Tuning a nanobody against a DUF4258 protein

The target was a DUF4258 domain-containing protein from Actinomycetota, possibly one domain of a longer chain.

Target: MTADYNFTVAGLRRVLSRDLSPAAVWQVLGSDRRVIRRADPYVLVIGISDTGDYLAVLVQPAGEDDGEDLGWDVVDARPLDEQEREAFNKITGRTP

Starting nanobody: EVQLVESGGGLVQAGGSLRLSCVASGITISDRLLAWYRQPPGNERDWVATIRDSRTHYADSVKGRFTVSRDNAKNTLYLQMNSLEPEDTATYYCWDVLRNIWGQGTLVTVSS

The two are predicted to dock like this:
Amino acid sequence: MTADYNFTVAGLRRVLSRDLSPAAVWQVLGSDRRVIRRADPYVLVIGISDTGDYLAVLVQPAGEDDGEDLGWDVVDARPLDEQEREAFNKITGRTP
Amino acid sequence: EVQLVESGGGLVQAGGSLRLSCVASGITISDRLLAWYRQPPGNERDWVATIRDSRTHYADSVKGRFTVSRDNAKNTLYLQMNSLEPEDTATYYCWDVLRNIWGQGTLVTVSS
């Protein structure tokens, strides 16, 4: 409810250029098991899609002129490498 | 292969200045989203500053005193810290946000 996500044009292009599915990005952003890092105004969301893809998703607040419910823009995403997946599993307690 | 290495920390008196460096190897820092974080002794890490392209953002506690910049020719991110206060005492880290790569940190101690 409080988290509302949209792709920027550039973000969608980056995701598609990496052969990532927009659905997998949405699944990561909606996942219960996520690692969150802030670098205001940006947030990095790390998680696993429903098909088991580990992704890092970069979001920023949407445009500010419209008021209080800005939502978030997806500006980039990438798959995790093997070391990153191992670290994520350790932090979140996930077993293979 | 990809590394971020901070330097320039040390002991400085309140009101003084330091410039921290974060040298990158294995990546080119241009066009990257980079950040500075700090961890005061016995406390959690706090966000300090963010740079992407020419846009910069700062935590309220450091705004006006700290300036983040980068030198693409030297592949180095900088944090210029002025008007230092004892509350700025911390280990300072640089971070490649998208790649989730952290440096080892450099200790800054501000004495009164």

The site spanned strands bearing target Arg37, Tyr42, Leu44, Leu58, Asp76 and Arg78, with neighbouring loops and helices bearing Arg14, Arg18 and Glu84. All structures and outcomes here were computed, and none was tested experimentally.

Numbering ran sequentially along each chain, without an antibody scheme. Every substitution was in the nanobody, and each candidate was compared with the parent, the best design so far.

The first candidate was p.Leu33Ala+p.Trp95Glu. Leu33 had rested against target Tyr42 and Leu58, and Trp95 against Arg37. It was predicted to bind worse. No reliable placement emerged, perhaps because both substitutions removed nonpolar surface.

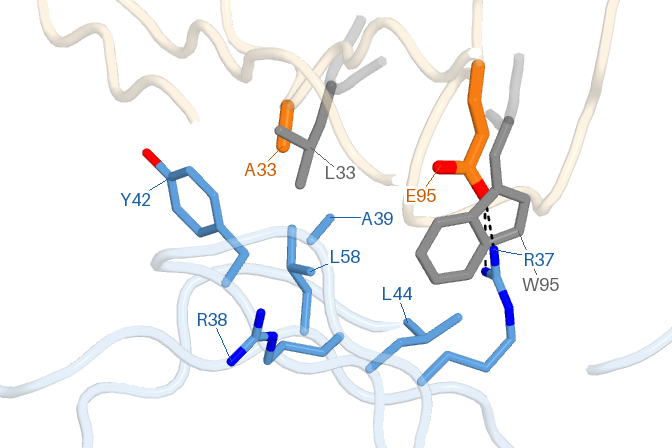
Substitutions p.Leu33Ala+p.Trp95Glu near target Arg37, Tyr42 and Leu58, with old side chains gray, new ones orange and target residues blue. Only one of the repeated predictions is pictured each time, with dashes for its possible hydrogen bonds; the description keeps to bonds found in a majority of the models.

In p.Arg52Glu+p.Leu98Phe, Arg52 had touched target Tyr42 near the like-charged Arg14, while Leu98 had met Asp76 and Arg78. Predicted binding worsened. The pose was uncertain, so contacts offered no explanation.

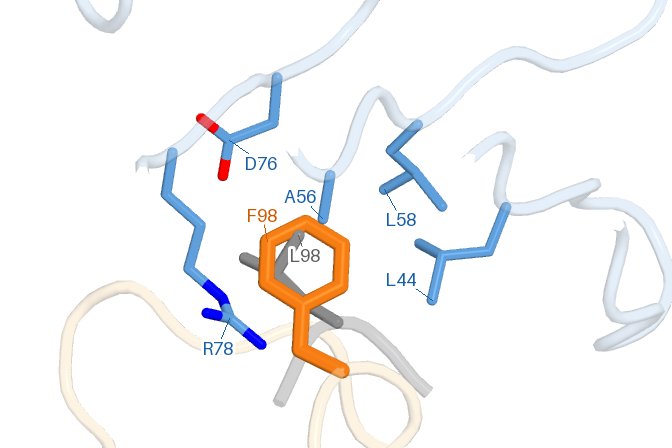
p.Leu98Phe near target Leu58, Asp76 and Arg78.

Next came p.Arg52Lys+p.Arg55Pro+p.Arg99Gln+p.Asn100Asp. Arg52 had lain near target Arg14, and Arg99 near Arg18 and Arg78; Arg55 had no lasting contact, and Asn100 only grazed the site. This candidate was predicted to bind better and became the parent. In a shifted pose, Lys52 formed a salt bridge with target Asp76 and Asp100 with Arg37, while Gln99 met Glu84 and Pro55 brushed Tyr42. Shedding positive charge plausibly suited this arginine-rich surface.

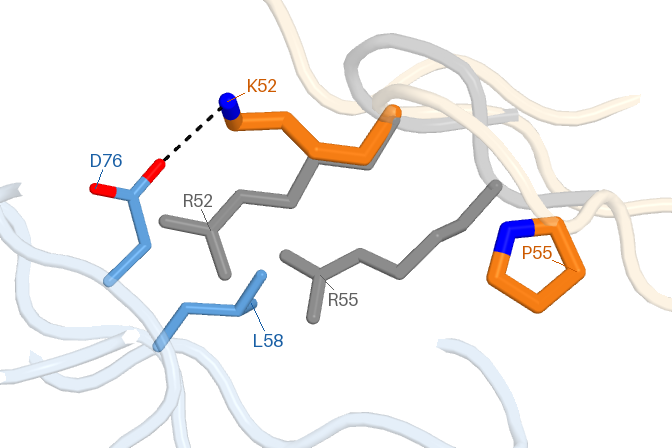
p.Arg52Lys+p.Arg55Pro near target Leu58 and Asp76, with the old binder overlaid on the new pose.

With p.Lys52Arg+p.Val97Glu, the residues replaced were target Asp76's partner and a valine lying against target Arg37 and Ala39, its backbone hydrogen-bonded to Arg37. The prediction was far worse binding, with no dependable pose. Burying a carboxylate in valine's place may have been costly.

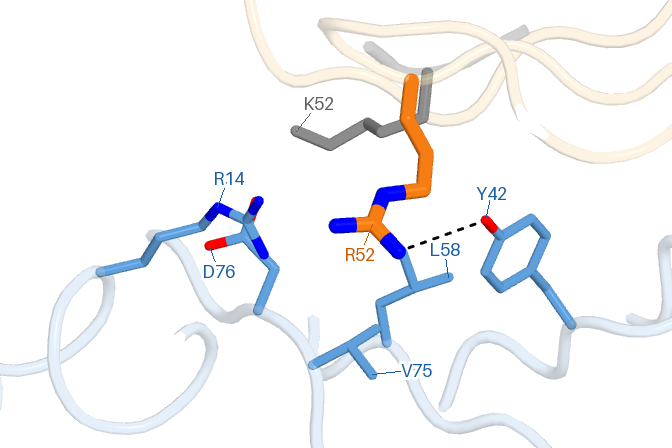
p.Lys52Arg near target Arg14, Tyr42 and Asp76.

The pair p.Val97Arg+p.Leu98Thr altered that valine and Leu98, which now nestled among target Leu44, Ile46, Leu80 and Glu84. It was predicted to bind far worse and could not be placed reliably. Charged and polar groups probably suited this greasy patch poorly.

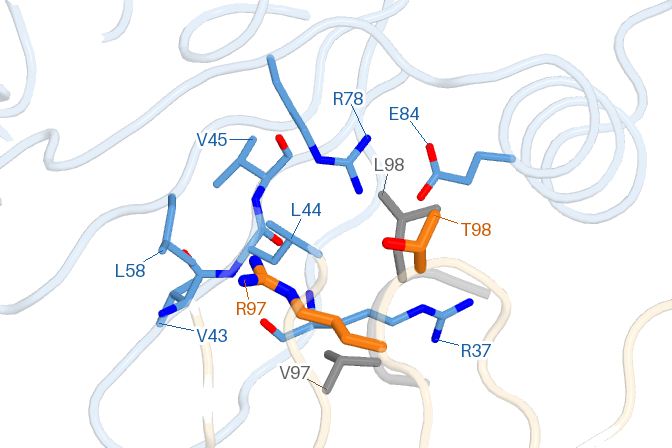
p.Val97Arg+p.Leu98Thr, overlaid on the parent's pose, near target Arg37, Leu44 and Glu84.

In p.Asp31Asn+p.Val97Gln, Asp31 had made a backbone hydrogen bond to target Arg78, and Val97 had covered Arg37 and Ala39. Modelled binding was far worse, and the pose unresolved. Recurring losses with polar residues at 97 implicated that position, although it never changed alone.

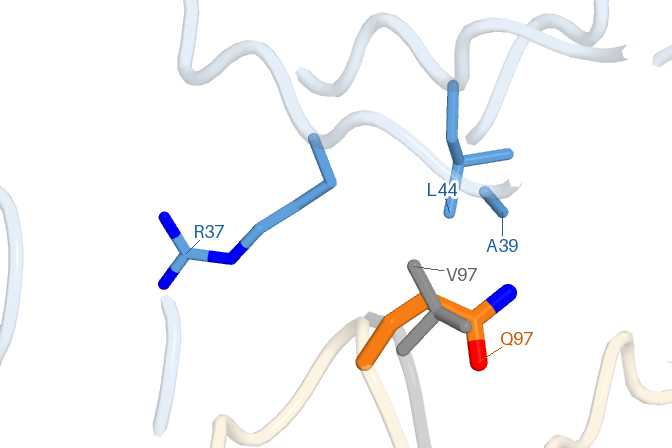
p.Val97Gln near target Arg37, Ala39 and Leu44.

The candidate p.Pro55Arg+p.Asp100Asn restored starting residues in place of a proline skimming target Tyr42 and an aspartate paired with Arg37. Predicted binding was about the same, and the parent stayed. The pose shifted, losing that salt bridge but recovering nanobody Tyr37's hydrogen bond to the backbone of target Arg38. The earlier gain therefore probably owed more to position 52, 99 or both.

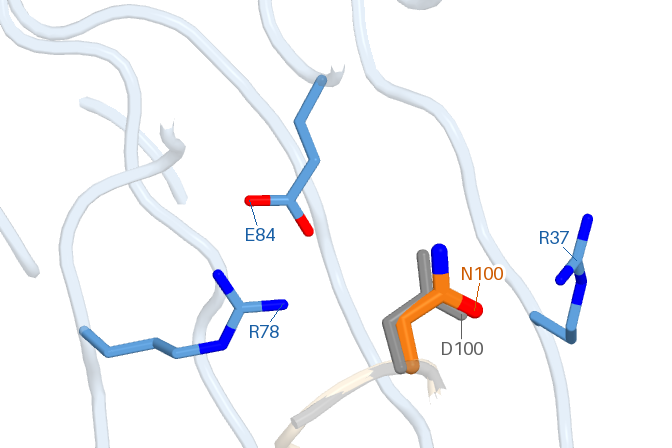
p.Asp100Asn near target Arg37, Arg78 and Glu84, with the old binder overlaid on the new pose.

In the first binding loop, p.Asp31Met+p.Arg32Gln replaced the aspartate bonded to target Arg78 and an arginine paired with Asp81 and Glu84. This version was predicted to bind worse. Met31 found no stable partner and Gln32 merely grazed Arg78, so lost charge pairing was a possible cause.

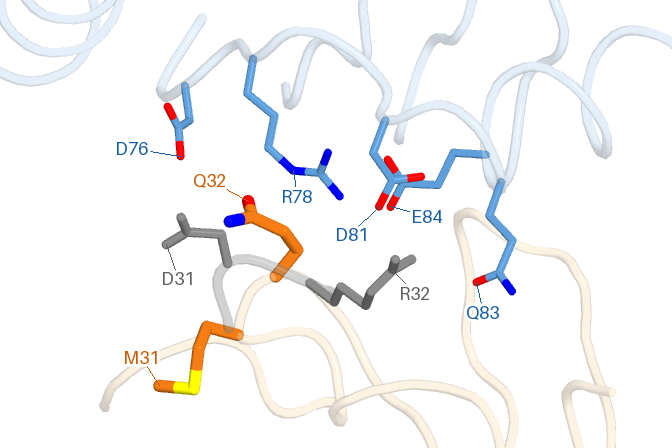
p.Asp31Met+p.Arg32Gln near target Arg78, Asp81 and Glu84.

For p.Ile27Pro+p.Pro55Ala, Ile27 had made no consistent contact and Pro55 had brushed target Tyr42. Predicted binding hardly changed, and the parent was kept. Pro27 skimmed target Asp81 and Gln83, and Ala55 skimmed Tyr42, suggesting peripheral positions.

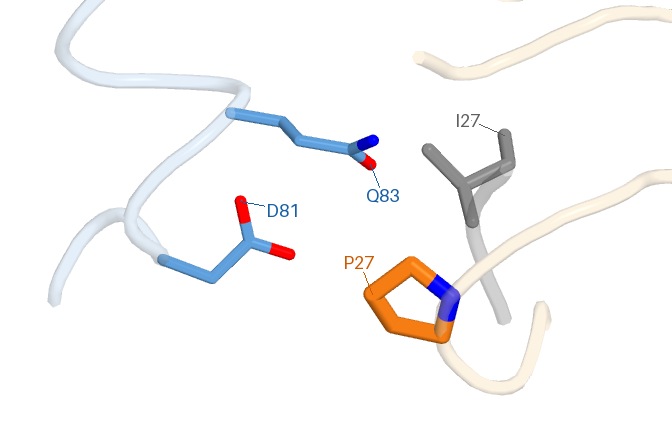
p.Ile27Pro near target Asp81 and Gln83.

Then came p.Lys52Tyr+p.Gln99Leu. Lys52 had paired with target Asp76 near the like-charged Arg18, and Gln99 had leaned on Glu84. The candidate was predicted to bind far better and became the parent. Tyr52 lay against target Tyr42, Leu58 and Asp76, hydrogen-bonding to the last, while Leu99 still met Glu84. Tyrosine plausibly served both nonpolar and acidic neighbours without repelling arginines, though Leu99 may have contributed.

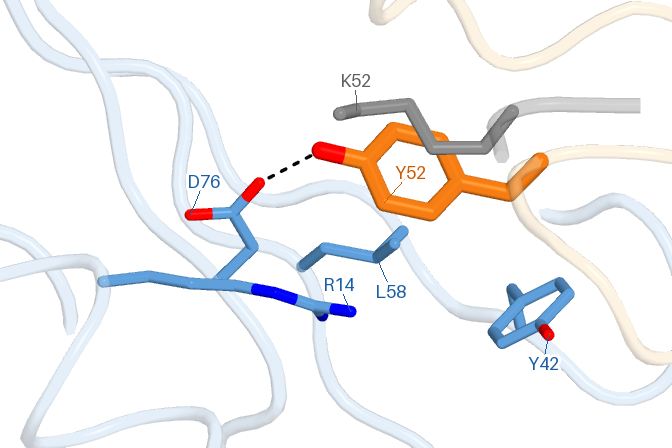
p.Lys52Tyr near target Tyr42, Leu58 and Asp76.

A broader set followed, p.Asp31Trp+p.His57Trp+p.Leu98His+p.Leu99Arg. Asp31 had bonded to target Arg78, His57 had met Pro41 and Tyr42, Leu98 had occupied the Leu44 patch, and Leu99 had touched Glu84. Binding was predicted to be worse. Trp31 reached target Arg14, Trp57 kept histidine's contacts, and Arg99 paired with Asp81 and Glu84. His98, however, lacked contact with Ile46 and Leu80, which may have outweighed the new salt bridges.

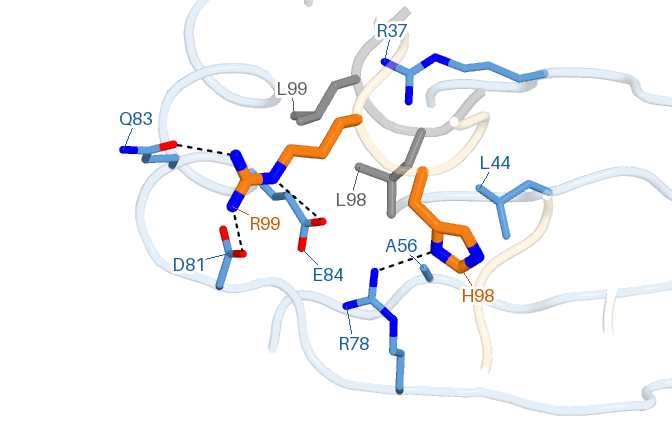
p.Leu98His+p.Leu99Arg near target Leu44, Asp81 and Glu84.

In p.Gly26Asn+p.Tyr52Leu, Gly26 had made a backbone hydrogen bond to target Gln83, and Tyr52 had spanned Tyr42, Leu58 and Asp76. The result was weaker predicted binding. Asn26 preserved its bond, but Leu52 scarcely reached Leu58, suggesting that tyrosine's ring and hydroxyl offered more than greasiness alone.

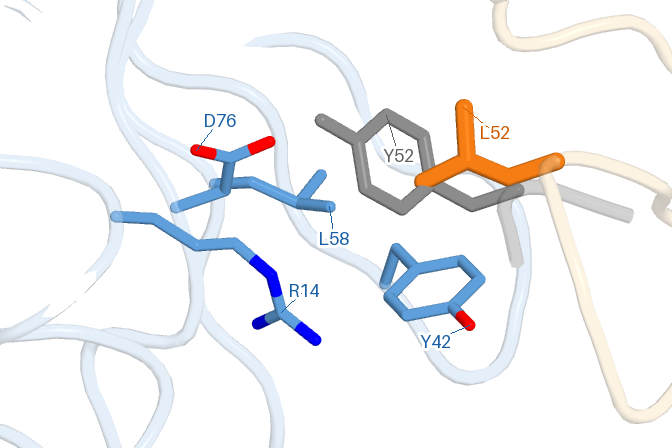
p.Tyr52Leu near target Tyr42, Leu58 and Asp76.

The pair p.Asp53Arg+p.Pro55Lys replaced an aspartate salt-bridged to target Arg14 and the proline beside Tyr42. Predicted to bind better, it became the parent. Arg53 paired with target Asp76 despite nearby Arg14 and Arg18, while Lys55 only brushed Tyr42. Nanobody Leu33 and Val97 gained contact with target Leu44, and Trp95 with Arg37. The new charge partner and resettled packing may both have helped.

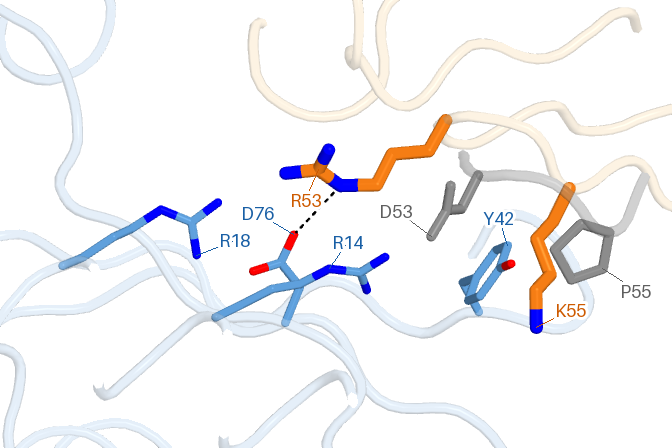
p.Asp53Arg+p.Pro55Lys near target Arg14, Arg18, Tyr42 and Asp76.

In p.Gly26Arg+p.Ile27Met+p.Val97Leu+p.Leu99Tyr, Gly26 and Ile27 had adjoined target Gln83, Val97 had met Arg37 and Leu44, and Leu99 had met Glu84. This combination was predicted to bind worse. Tyr99 added a hydrogen bond to target Asp81, but positions 26 and 27 disengaged, Leu97 exchanged Leu44 for Ala39, and nanobody Leu98 lost target Leu80. Larger side chains may have unsettled the fit.

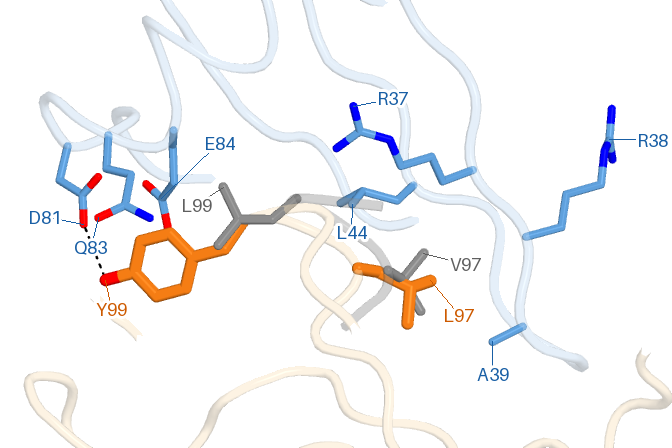
p.Val97Leu+p.Leu99Tyr near target Arg37, Leu44, Asp81 and Glu84.

With p.Thr50Ser+p.Leu99Phe, Thr50 had touched target Tyr42 and bonded to Asp40's backbone, while Leu99 had rested on Glu84. Predicted binding fell. Ser50 kept the bond but lost Tyr42. Phe99 spread across target Gln83, Glu84 and Ala87, yet nanobody Leu98 left target Ile46 and Leu80, perhaps trading central packing for contact at the rim.

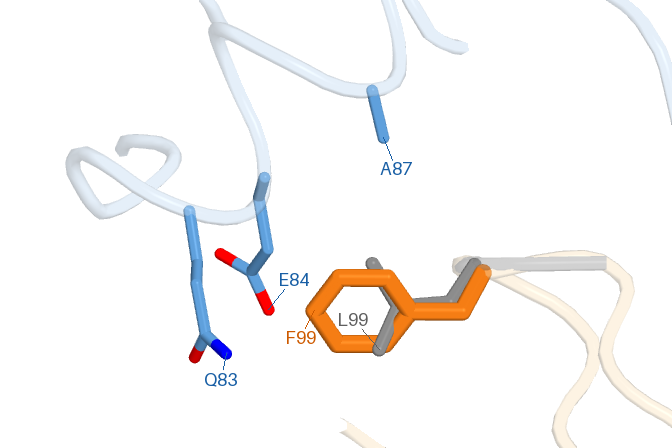
p.Leu99Phe near target Gln83, Glu84 and Ala87.

In p.Gly26Ala+p.Arg32Tyr, Gly26 had bonded to target Gln83 and Arg32 had paired with Glu84. The candidate was predicted to bind worse. Ala26 lost its bond, Tyr32 offered neutral hydrogen bonds to target Asp81 and Glu84, and nanobody Leu98 again lost target Leu80. Any of these could have mattered.

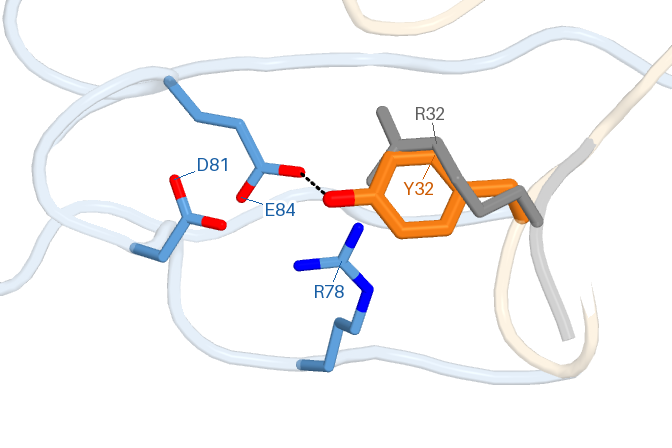
p.Arg32Tyr near target Arg78, Asp81 and Glu84.

The candidate p.Leu33Ala+p.His57Tyr changed residues flanking target Tyr42: Leu33 had also touched Leu44, while His57 had met Pro41 and hydrogen-bonded to Tyr42. Far worse binding was predicted, with no trustworthy pose. As in the first candidate, shortening Leu33 may have left a cavity, though its effect was not isolated.

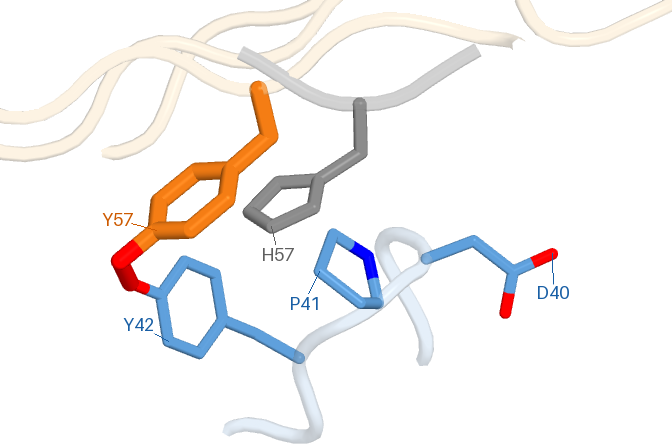
p.His57Tyr near target Asp40, Pro41 and Tyr42.

The best design overall carried p.Arg52Tyr+p.Asp53Arg+p.Arg55Lys+p.Arg99Leu+p.Asn100Asp relative to the start. It was predicted to bind far better than the starting nanobody, with a confidently modelled interface.

Final nanobody: EVQLVESGGGLVQAGGSLRLSCVASGITISDRLLAWYRQPPGNERDWVATIYRSKTHYADSVKGRFTVSRDNAKNTLYLQMNSLEPEDTATYYCWDVLLDIWGQGTLVTVSS

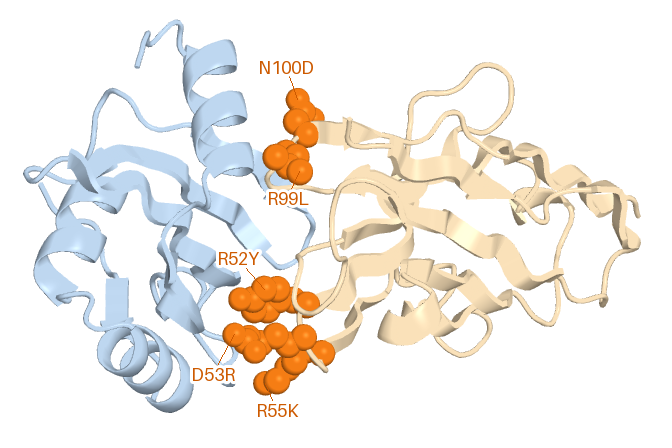
The final complex, with the target pale blue, the binder pale orange and side chains differing from the start as orange spheres.

The predictions favored a closely fitted nonpolar centre: nanobody Leu33 on target Tyr42 and Leu44, a compact Val97 on Arg37 and Leu44, and Leu98 among Leu44, Ile46, Leu80 and Glu84. Backbone hydrogen bonds from 97 and 98 to target Arg37 accompanied this packing. At nanobody position 52 they favored an aromatic hydrogen-bond donor reaching target Tyr42, Leu58 and Asp76, with Thr50 and His57 also holding Tyr42. Positive charge was best placed where it had an acidic partner, as nanobody Arg53 had in target Asp76 and Arg32 in Glu84. Leucine at 99 and glycine at 26 were preferred, while 55 seemed tolerant.

Although the substitutions always came in combination, the predictions argued against shrinking Leu33, putting polar or larger residues at 97, and adding rim contacts at the expense of Leu98's nonpolar seat.